The target is a carrier domain-containing protein from Lactobacillaceae.

Target sequence: MMNHTLDFLKNKLLDLGIEEEEIQENSTLAELMLDSTEKVDITLAIKEEFGVTVSLDDDNLTLLKLAKIIDGGQKNE

Starting nanobody (VHH), numbered sequentially along the chain: DVQLVESGGGLVQPGGSLRLSCAASESISSIRAIAWYRQGPGEQRELVAVIWSSGSTRYADSVKGRFTISRDNAKNMVYLLMSNLRPEDTAVYYCNRGPNAPWGQGTQVTVSS

A model of the two together, with the target as the first chain:
Amino acid sequence: MMNHTLDFLKNKLLDLGIEEEEIQENSTLAELMLDSTEKVDITLAIKEEFGVTVSLDDDNLTLLKLAKIIDGGQKNE
Amino acid sequence: DVQLVESGGGLVQPGGSLRLSCAASESISSIRAIAWYRQGPGEQRELVAVIWSSGSTRYADSVKGRFTISRDNAKNMVYLLMSNLRPEDTAVYYCNRGPNAPWGQGTQVTVSS
């Protein structure tokens, strides 16, 4: 089942030009080959959509774990 | 749709240098990122270096300072210049756009006395 946060992340990655077959819940940031400019762009998009500040410096982070961090950070922020 | 073909591997002594080539079937200026991977005997394939269309690069810690990835948009080529080679660099090297894109045949690099 897809949730809103994972859908948002998938759509943002598609907009950056990442191929759909590379975008899986267990895809790590390293596997997506995000450069520093793309990481900043994603971070800003997350802040705009969810009001949450996240770090994308951990290349072992998966999209699922990132979505969980975003969802957990929305409270009282 | 985009085919990437590796070449330039060979036998080299420890401390030596070798330049690998990655030839693309279409313009690499339209490809967001191209990476070199390697797979040693009995090991899983690992990311070695990435170059983005912006010209930015990133390296695995194990090769940082010794390997240089570059691109030549006019020739549709991506290169991996390997310096100060060690026996542990022995592997089949592949270039690809991501782990789920089709893999080429790779090019064998053997570092041995």

All structures and outcomes here are computed predictions, and none has been tested by experiment.

## Mutant 1: R97L

For R97L, predicted binding was about unchanged from the starting design. In the binder's CDR3, R97 had formed a salt bridge with the target's E19. Leucine, with no charge to offer, only grazed the target's M33. The binder also settled into a different pose, so the tie did not show that the salt bridge was dispensable in the original one. The start remained the working design.

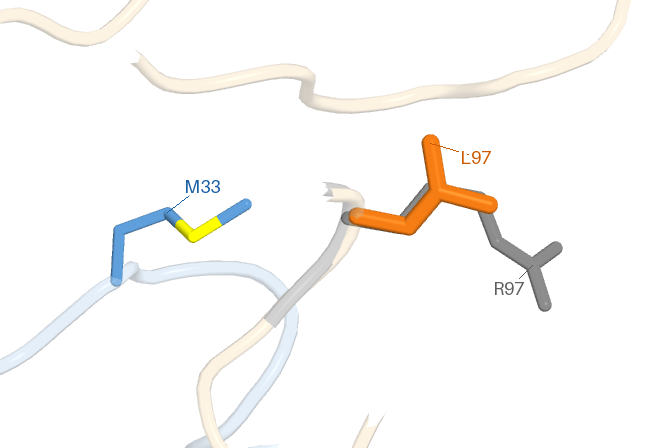
R97L near target M33, with the old binder laid onto the new pose, the old side chain gray, the new one orange and target residues blue. Each close-up shows one of several predicted models, with close polar atoms joined by dashes; the text goes by what most predictions agree on, which may be fewer bonds.

## Mutant 2: A33P/W52F

The binder with A33P/W52F was expected to bind less tightly than the working design, and it had no reliable pose. The binder's A33 (CDR1) had rested against the target's M33. Its W52 (CDR2) had covered target residues M33, L34 and D35 and hydrogen-bonded to the M33 backbone. Phenylalanine lacks tryptophan's ring NH, and proline restricts the backbone, so either substitution could have been responsible.

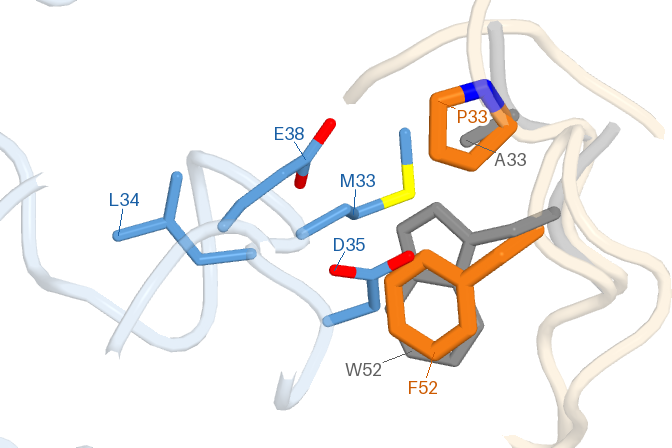
A33P/W52F laid onto the earlier pose, with target M33, L34, D35 and E38.

## Mutant 3: R32Y/R97N

With R32Y/R97N, predicted affinity went down, and no convincing complex emerged. The binder's R32, in CDR1, had lain against the target's I18, hydrogen-bonded to the backbone of L32 and M33, and paired with E38. Replacing both it and R97 removed positive charge from a binder facing an acidic surface. That was a plausible cause, though the two effects could not be separated.

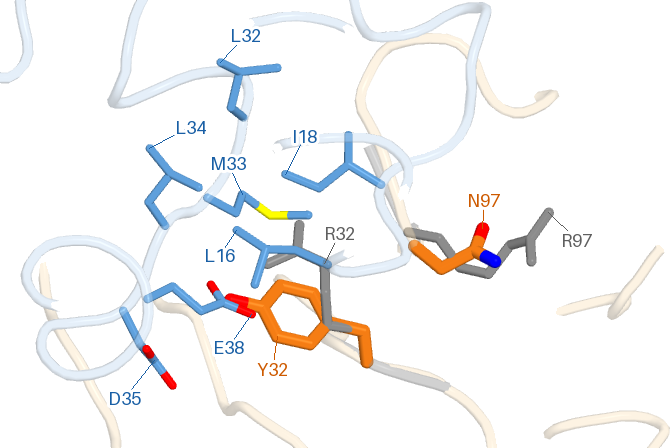
R32Y/R97N laid onto the earlier pose, with target residues including I18, L32, M33 and E38.

## Mutant 4: G98N

Once the binder acquired G98N, the complex was predicted to be less stable, and its pose became uncertain. G98 in CDR3 had only brushed the target's E22 and M33, so lost contacts explained little. Glycine takes up minimal room and allows backbone angles that other residues resist, and the loop may have needed either property.

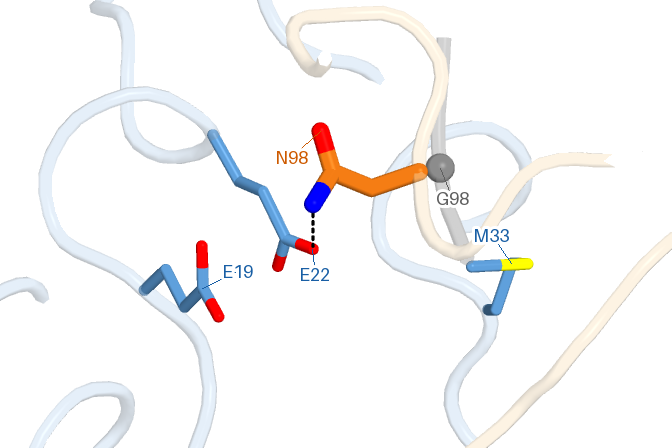
G98N with target E19, E22 and M33.

## Mutant 5: N100R

Here is what N100R did to the binder: it raised predicted affinity greatly. N100 in CDR3 had contacted only the target's helical residues E21 and E22. Arginine still lay against both and kept the backbone hydrogen bond to E22, while giving up asparagine's other hydrogen bonds.

The longer side chain also reached the target's Q24 and S27, hydrogen-bonded to N26 and S27, and formed a salt bridge with E31. This wider reach probably underlay the gain, though the share owed to charge was unclear. The mutant became the working design.

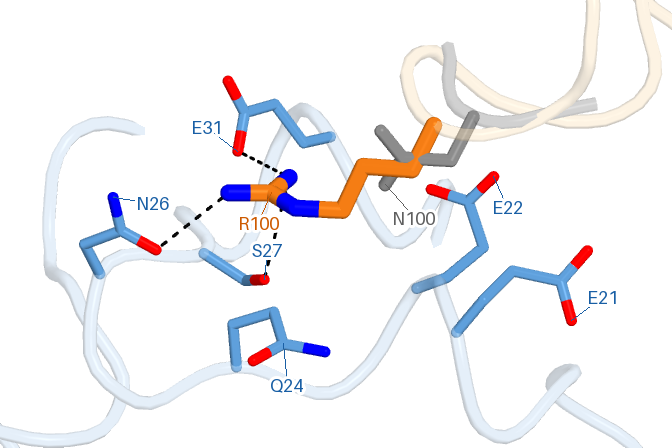
N100R with target E21, E22, Q24, N26, S27 and E31.

## Mutant 6: A35Y/R100P

For A35Y/R100P, predicted binding was far weaker than for the working design, with no dependable pose. Proline could neither span the target from E21 to E31, as R100 had, nor donate a backbone hydrogen bond to E22. The binder's A35 (CDR1) had sat at the edge of the target's M33, where tyrosine may have been too bulky. Either change could have done the damage.

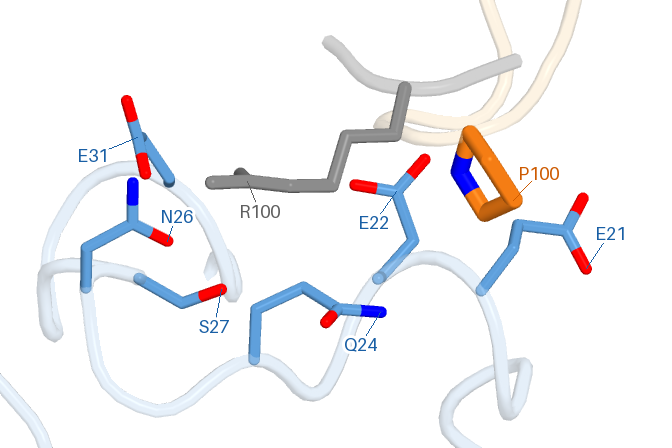
R100P laid onto the earlier pose, with target E21, E22, Q24, N26, S27 and E31.

## Mutant 7: R32T/G98E

The R32T/G98E binder was expected to hold the target much less tightly, and it could not be placed with confidence. Threonine is uncharged and probably too short to replace R32, which ran past the target's G17 and I18 to pair with E38. G98E put a side chain where asparagine had already fared poorly, and added negative charge near the target's E22. Both may have contributed.

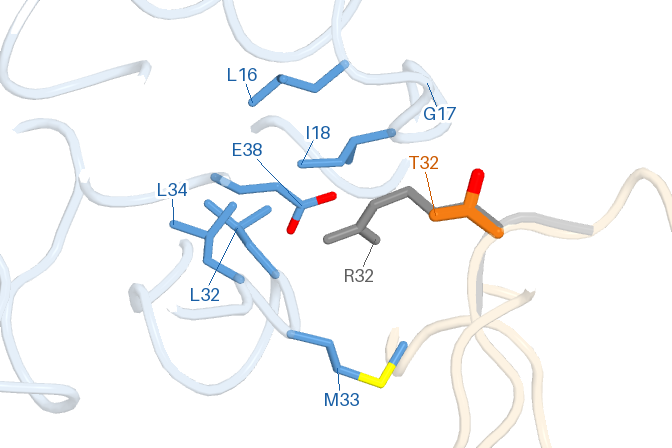
R32T laid onto the earlier pose, with target residues including G17, I18, L32, M33 and E38.

## Mutant 8: S54Y/A101H

With S54Y/A101H, predicted affinity went up. S54 in CDR2 had made no consistent contact, whereas tyrosine reached far enough to hydrogen-bond to the target's D35. A101 in CDR3 had offered only a backbone hydrogen bond to the target's E22. Histidine kept it, added another hydrogen bond to E22, and nestled against E19, E21 and E22.

Elsewhere, the binder's A33 came to rest on the target's M33, and R100 gained a hydrogen bond to the N26 backbone. Both substitutions placed hydrogen-bond donors beside acidic residues, and neither could be credited alone. The pair was carried into the working design.

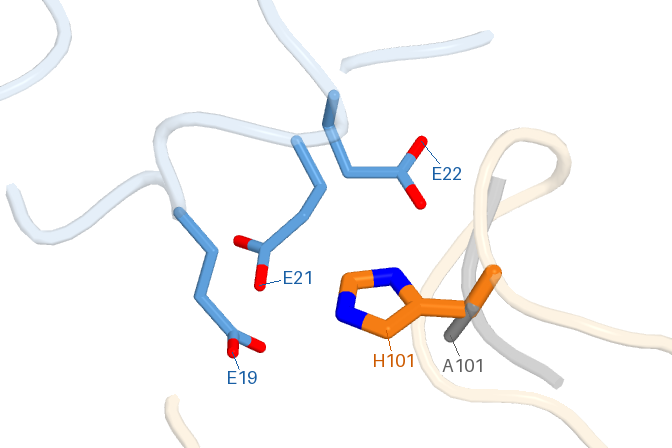
A101H with target E19, E21 and E22.

## Mutant 9: H101N

With H101N in the binder, the modelled complex was about as stable as before. Asparagine lost the ring's close fit against the target's E19, E21 and E22, but hydrogen-bonded to E19 and E22 and preserved the backbone bond. A smaller polar side chain could apparently serve here too. The working design kept H101.

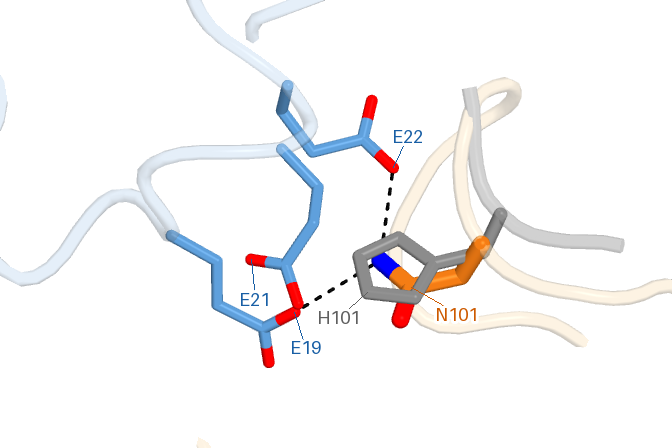
H101N with target E19, E21 and E22.

## Mutant 10: R32Y

On its own, R32Y lowered predicted affinity sharply and left no credible pose. This isolated a substitution previously paired with R97N. Tyrosine is large and can hydrogen-bond, but its rigid, neutral ring cannot form a salt bridge with the target's E38. It was also unlikely to reproduce arginine's bonds to the L32 and M33 backbone.

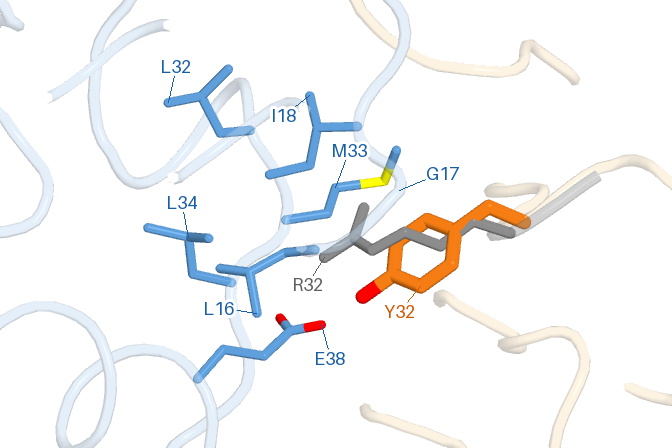
R32Y laid onto the earlier pose, with target residues including G17, I18, L32, M33 and E38.

## Mutant 11: Y54T/R100E

For Y54T/R100E, the binding prediction fell far below the working design, and the pose was unresolved. Threonine was probably too short to retain Y54's hydrogen bond to the target's D35. R100E reversed a charge beside the target's E21, E22 and E31, where repulsion would be expected. That seemed the likelier cause, but it was not tried alone.

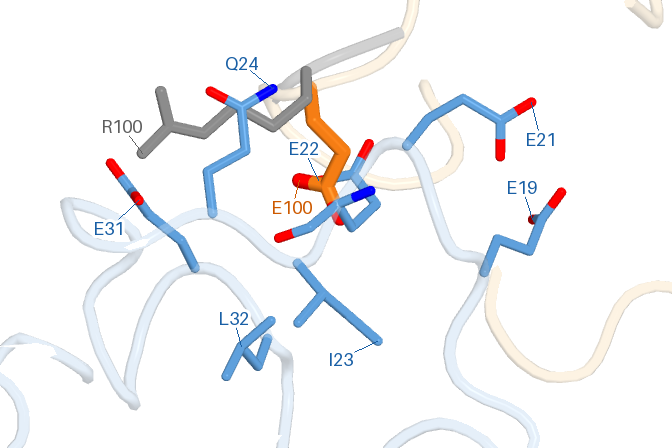
R100E laid onto the earlier pose, with target residues including E21, E22, Q24 and E31.

## Mutant 12: R32I

The binder carrying R32I was expected to bind far more weakly, again without a trustworthy pose. Isoleucine might have suited the target's hydrophobic I18, but its side chain can neither bond to the L32 and M33 backbone nor pair with E38. Nonpolar contact alone seemed insufficient at this position.

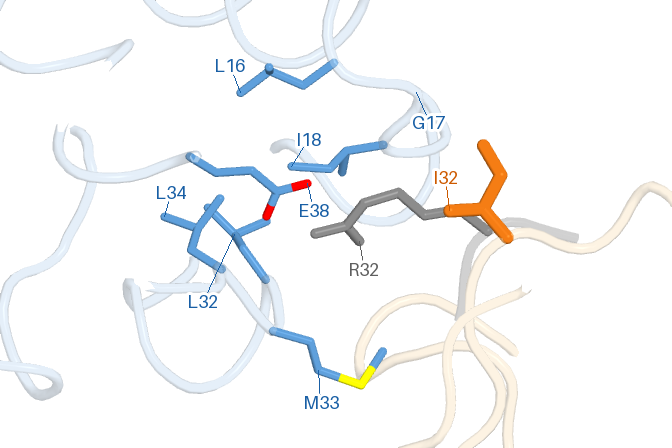
R32I laid onto the earlier pose, with target residues including G17, I18, L32, M33 and E38.

## Mutant 13: A33P/H101M

With A33P/H101M, predicted affinity dropped steeply. Proline still touched the target's M33. Methionine still lay against E19, E21 and E22 and kept the backbone bond to E22, but lost histidine's other hydrogen bond there. The binder's R100 also lost its bond to the N26 backbone.

These modest changes did not readily explain so large a fall. A33P had now appeared in two unfavorable pairs, hinting at backbone strain next to the binder's R32, but it was never isolated.

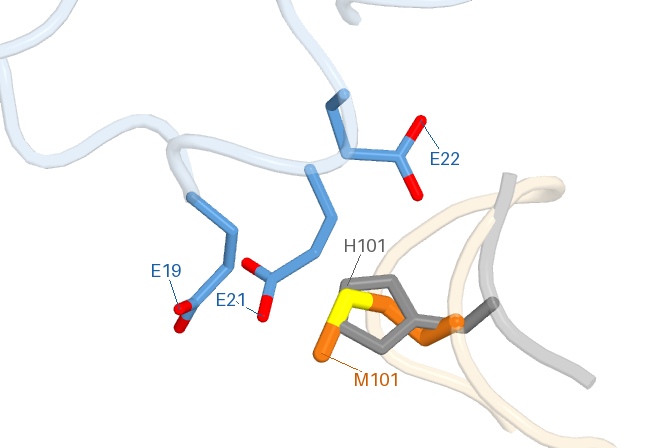
H101M with target E19, E21 and E22.

## Mutant 14: A33V/V50I

When the binder acquired A33V/V50I, the complex was predicted to be more stable. Both positions, in CDR1 and CDR2 respectively, touched the target's M33 before and after. Each substitution added a little hydrocarbon, which plausibly made a snugger pocket around this flexible, nonpolar loop residue. Their separate contributions were unknown, and both entered the working design.

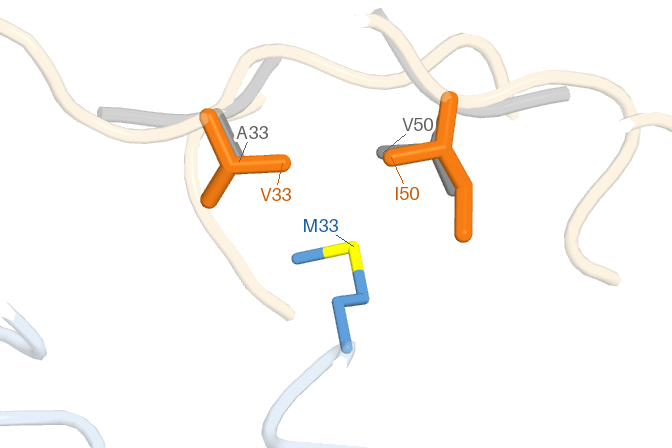
A33V/V50I with target M33.

## Mutant 15: V33K

V33K cut the binder's predicted affinity substantially. Lysine maintained valine's contact with the target's M33 and even added a salt bridge with E22, so the contacts alone did not account for the loss. Bringing a long, charged side chain into the nonpolar pocket may have cost more, in fit and in shed water, than the ion pair returned.

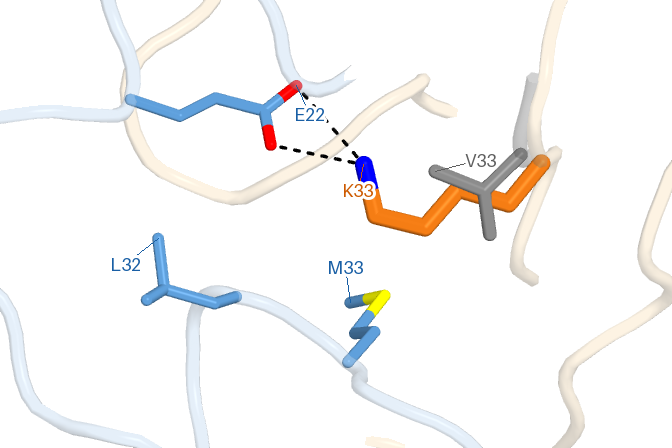
V33K with target E22, L32 and M33.

## Mutant 16: R97Y

For R97Y, predicted binding was much weaker than for the working design. Tyrosine leaned against the target's E19 but could not replace the salt bridge. The binder's N-terminal D1 also came near the target's E21, bringing like charges together. Leucine had been tolerated here, but in an earlier design and a different pose. The arginine may therefore matter chiefly in this arrangement, or the bulky ring may have fitted poorly.

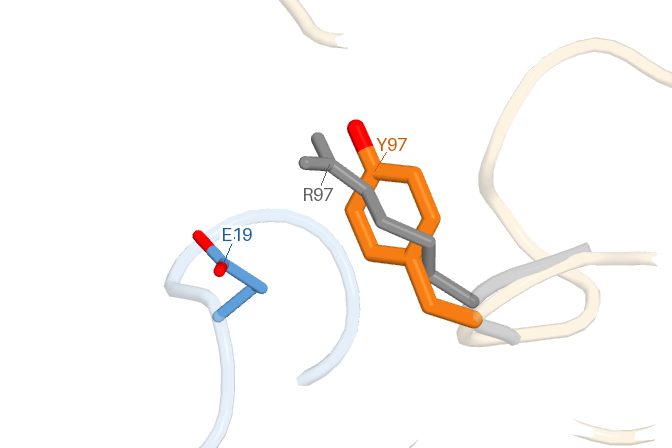
R97Y with target E19.

## Mutant 17: R58K/R100Y

The binder with R58K/R100Y was expected to bind about as tightly as the working design. Position 58 in CDR2 was peripheral by this stage: arginine skimmed the target's L34, and lysine skimmed D59. Y100 retained the backbone bond to the target's E22 and lay along E22, Q24 and S27. It lost the E21 contact, the hydrogen bonds to N26 and S27, and the E31 salt bridge, while the binder's Y54 lost a hydrogen bond to E38.

Unless R58K compensated, this suggested that covering the surface out to Q24 and S27 mattered more at position 100 than positive charge. Neither substitution was kept.

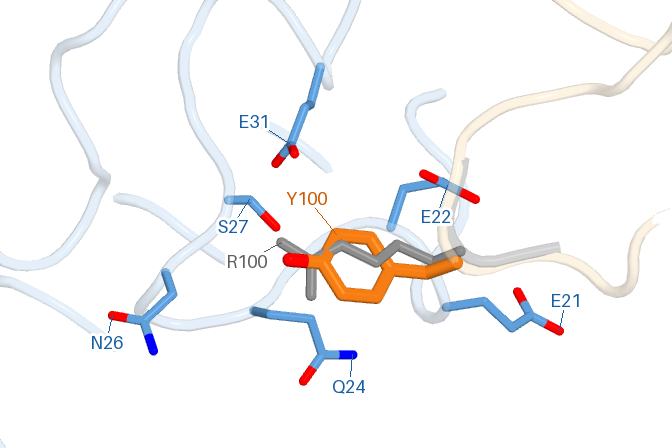
R100Y with target E21, E22, Q24, N26, S27 and E31.

## Mutant 18: R32K

With R32K, predicted affinity went down heavily, and no reliable pose was found. Lysine preserved the charge, but its single amino group is a poor stand-in for arginine's broad, flat guanidinium. That geometry was probably what let R32 engage the target's L32 and M33 backbone and E38 at once.

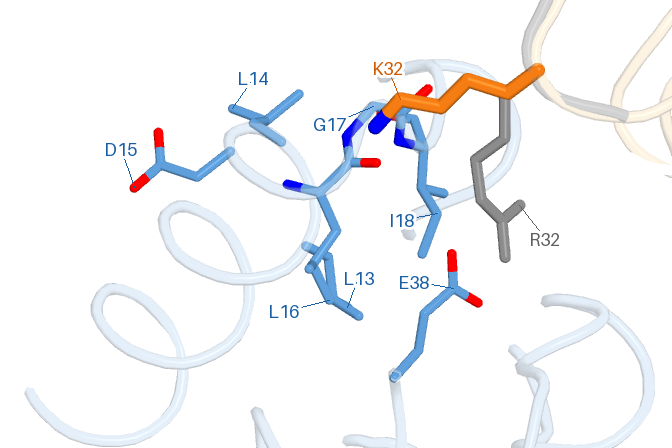
R32K laid onto the earlier pose, with target residues including L16, G17, I18 and E38.

## The final design

The best design overall was mutant 14, carrying A33V/V50I/S54Y/N100R/A101H. It was predicted to bind far better than the start, and its interface was modelled with confidence.

Final sequence: DVQLVESGGGLVQPGGSLRLSCAASESISSIRVIAWYRQGPGEQRELVAIIWSYGSTRYADSVKGRFTISRDNAKNMVYLLMSNLRPEDTAVYYCNRGPRHPWGQGTQVTVSS

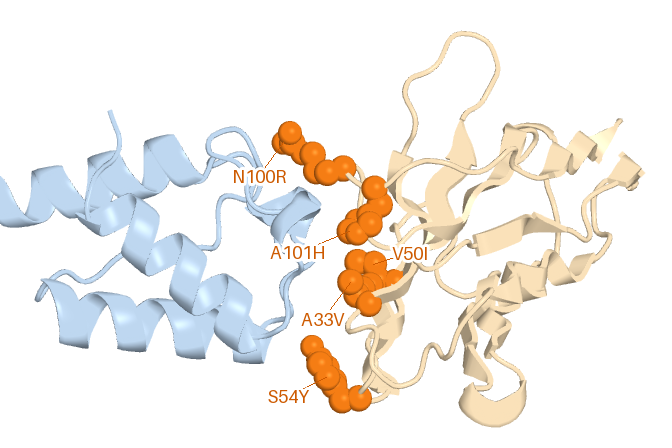
The whole final complex, with the target pale blue, the binder pale orange and the side chains that differ from the start as orange spheres.

## What this target wants from a binder

The predictions favor a nonpolar pocket for the target's M33, surrounded by side chains that bond to its acidic neighbors. The binder's V33, I50, W52 and framework L47 formed that pocket, with W52 also hydrogen-bonding to the M33 backbone. Modest hydrophobic growth at 33 and 50 was favored as a pair.

Arginine is strongly favored at binder position 32, linking the target's backbone to E38. Tyrosine, isoleucine and even lysine each caused a large predicted loss. Arginine is also the safest choice at 97, opposite the target's E19.

Binder position 100 appears to need a large side chain reaching the target's Q24 and S27, either arginine or possibly tyrosine, with its backbone free to bond to E22. Beside it, P99 rested on the target's E31. The predictions favor a polar donor, histidine or asparagine, at 101, and support Y54 facing D35 and E38 as part of a pair with H101.

They argue against replacing the binder's G98 or putting lysine at 33. On the weaker evidence of paired substitutions, they also discourage proline at 33 or 100, tyrosine at 35, phenylalanine at 52, methionine at 101, and acidic residues facing the target's glutamates.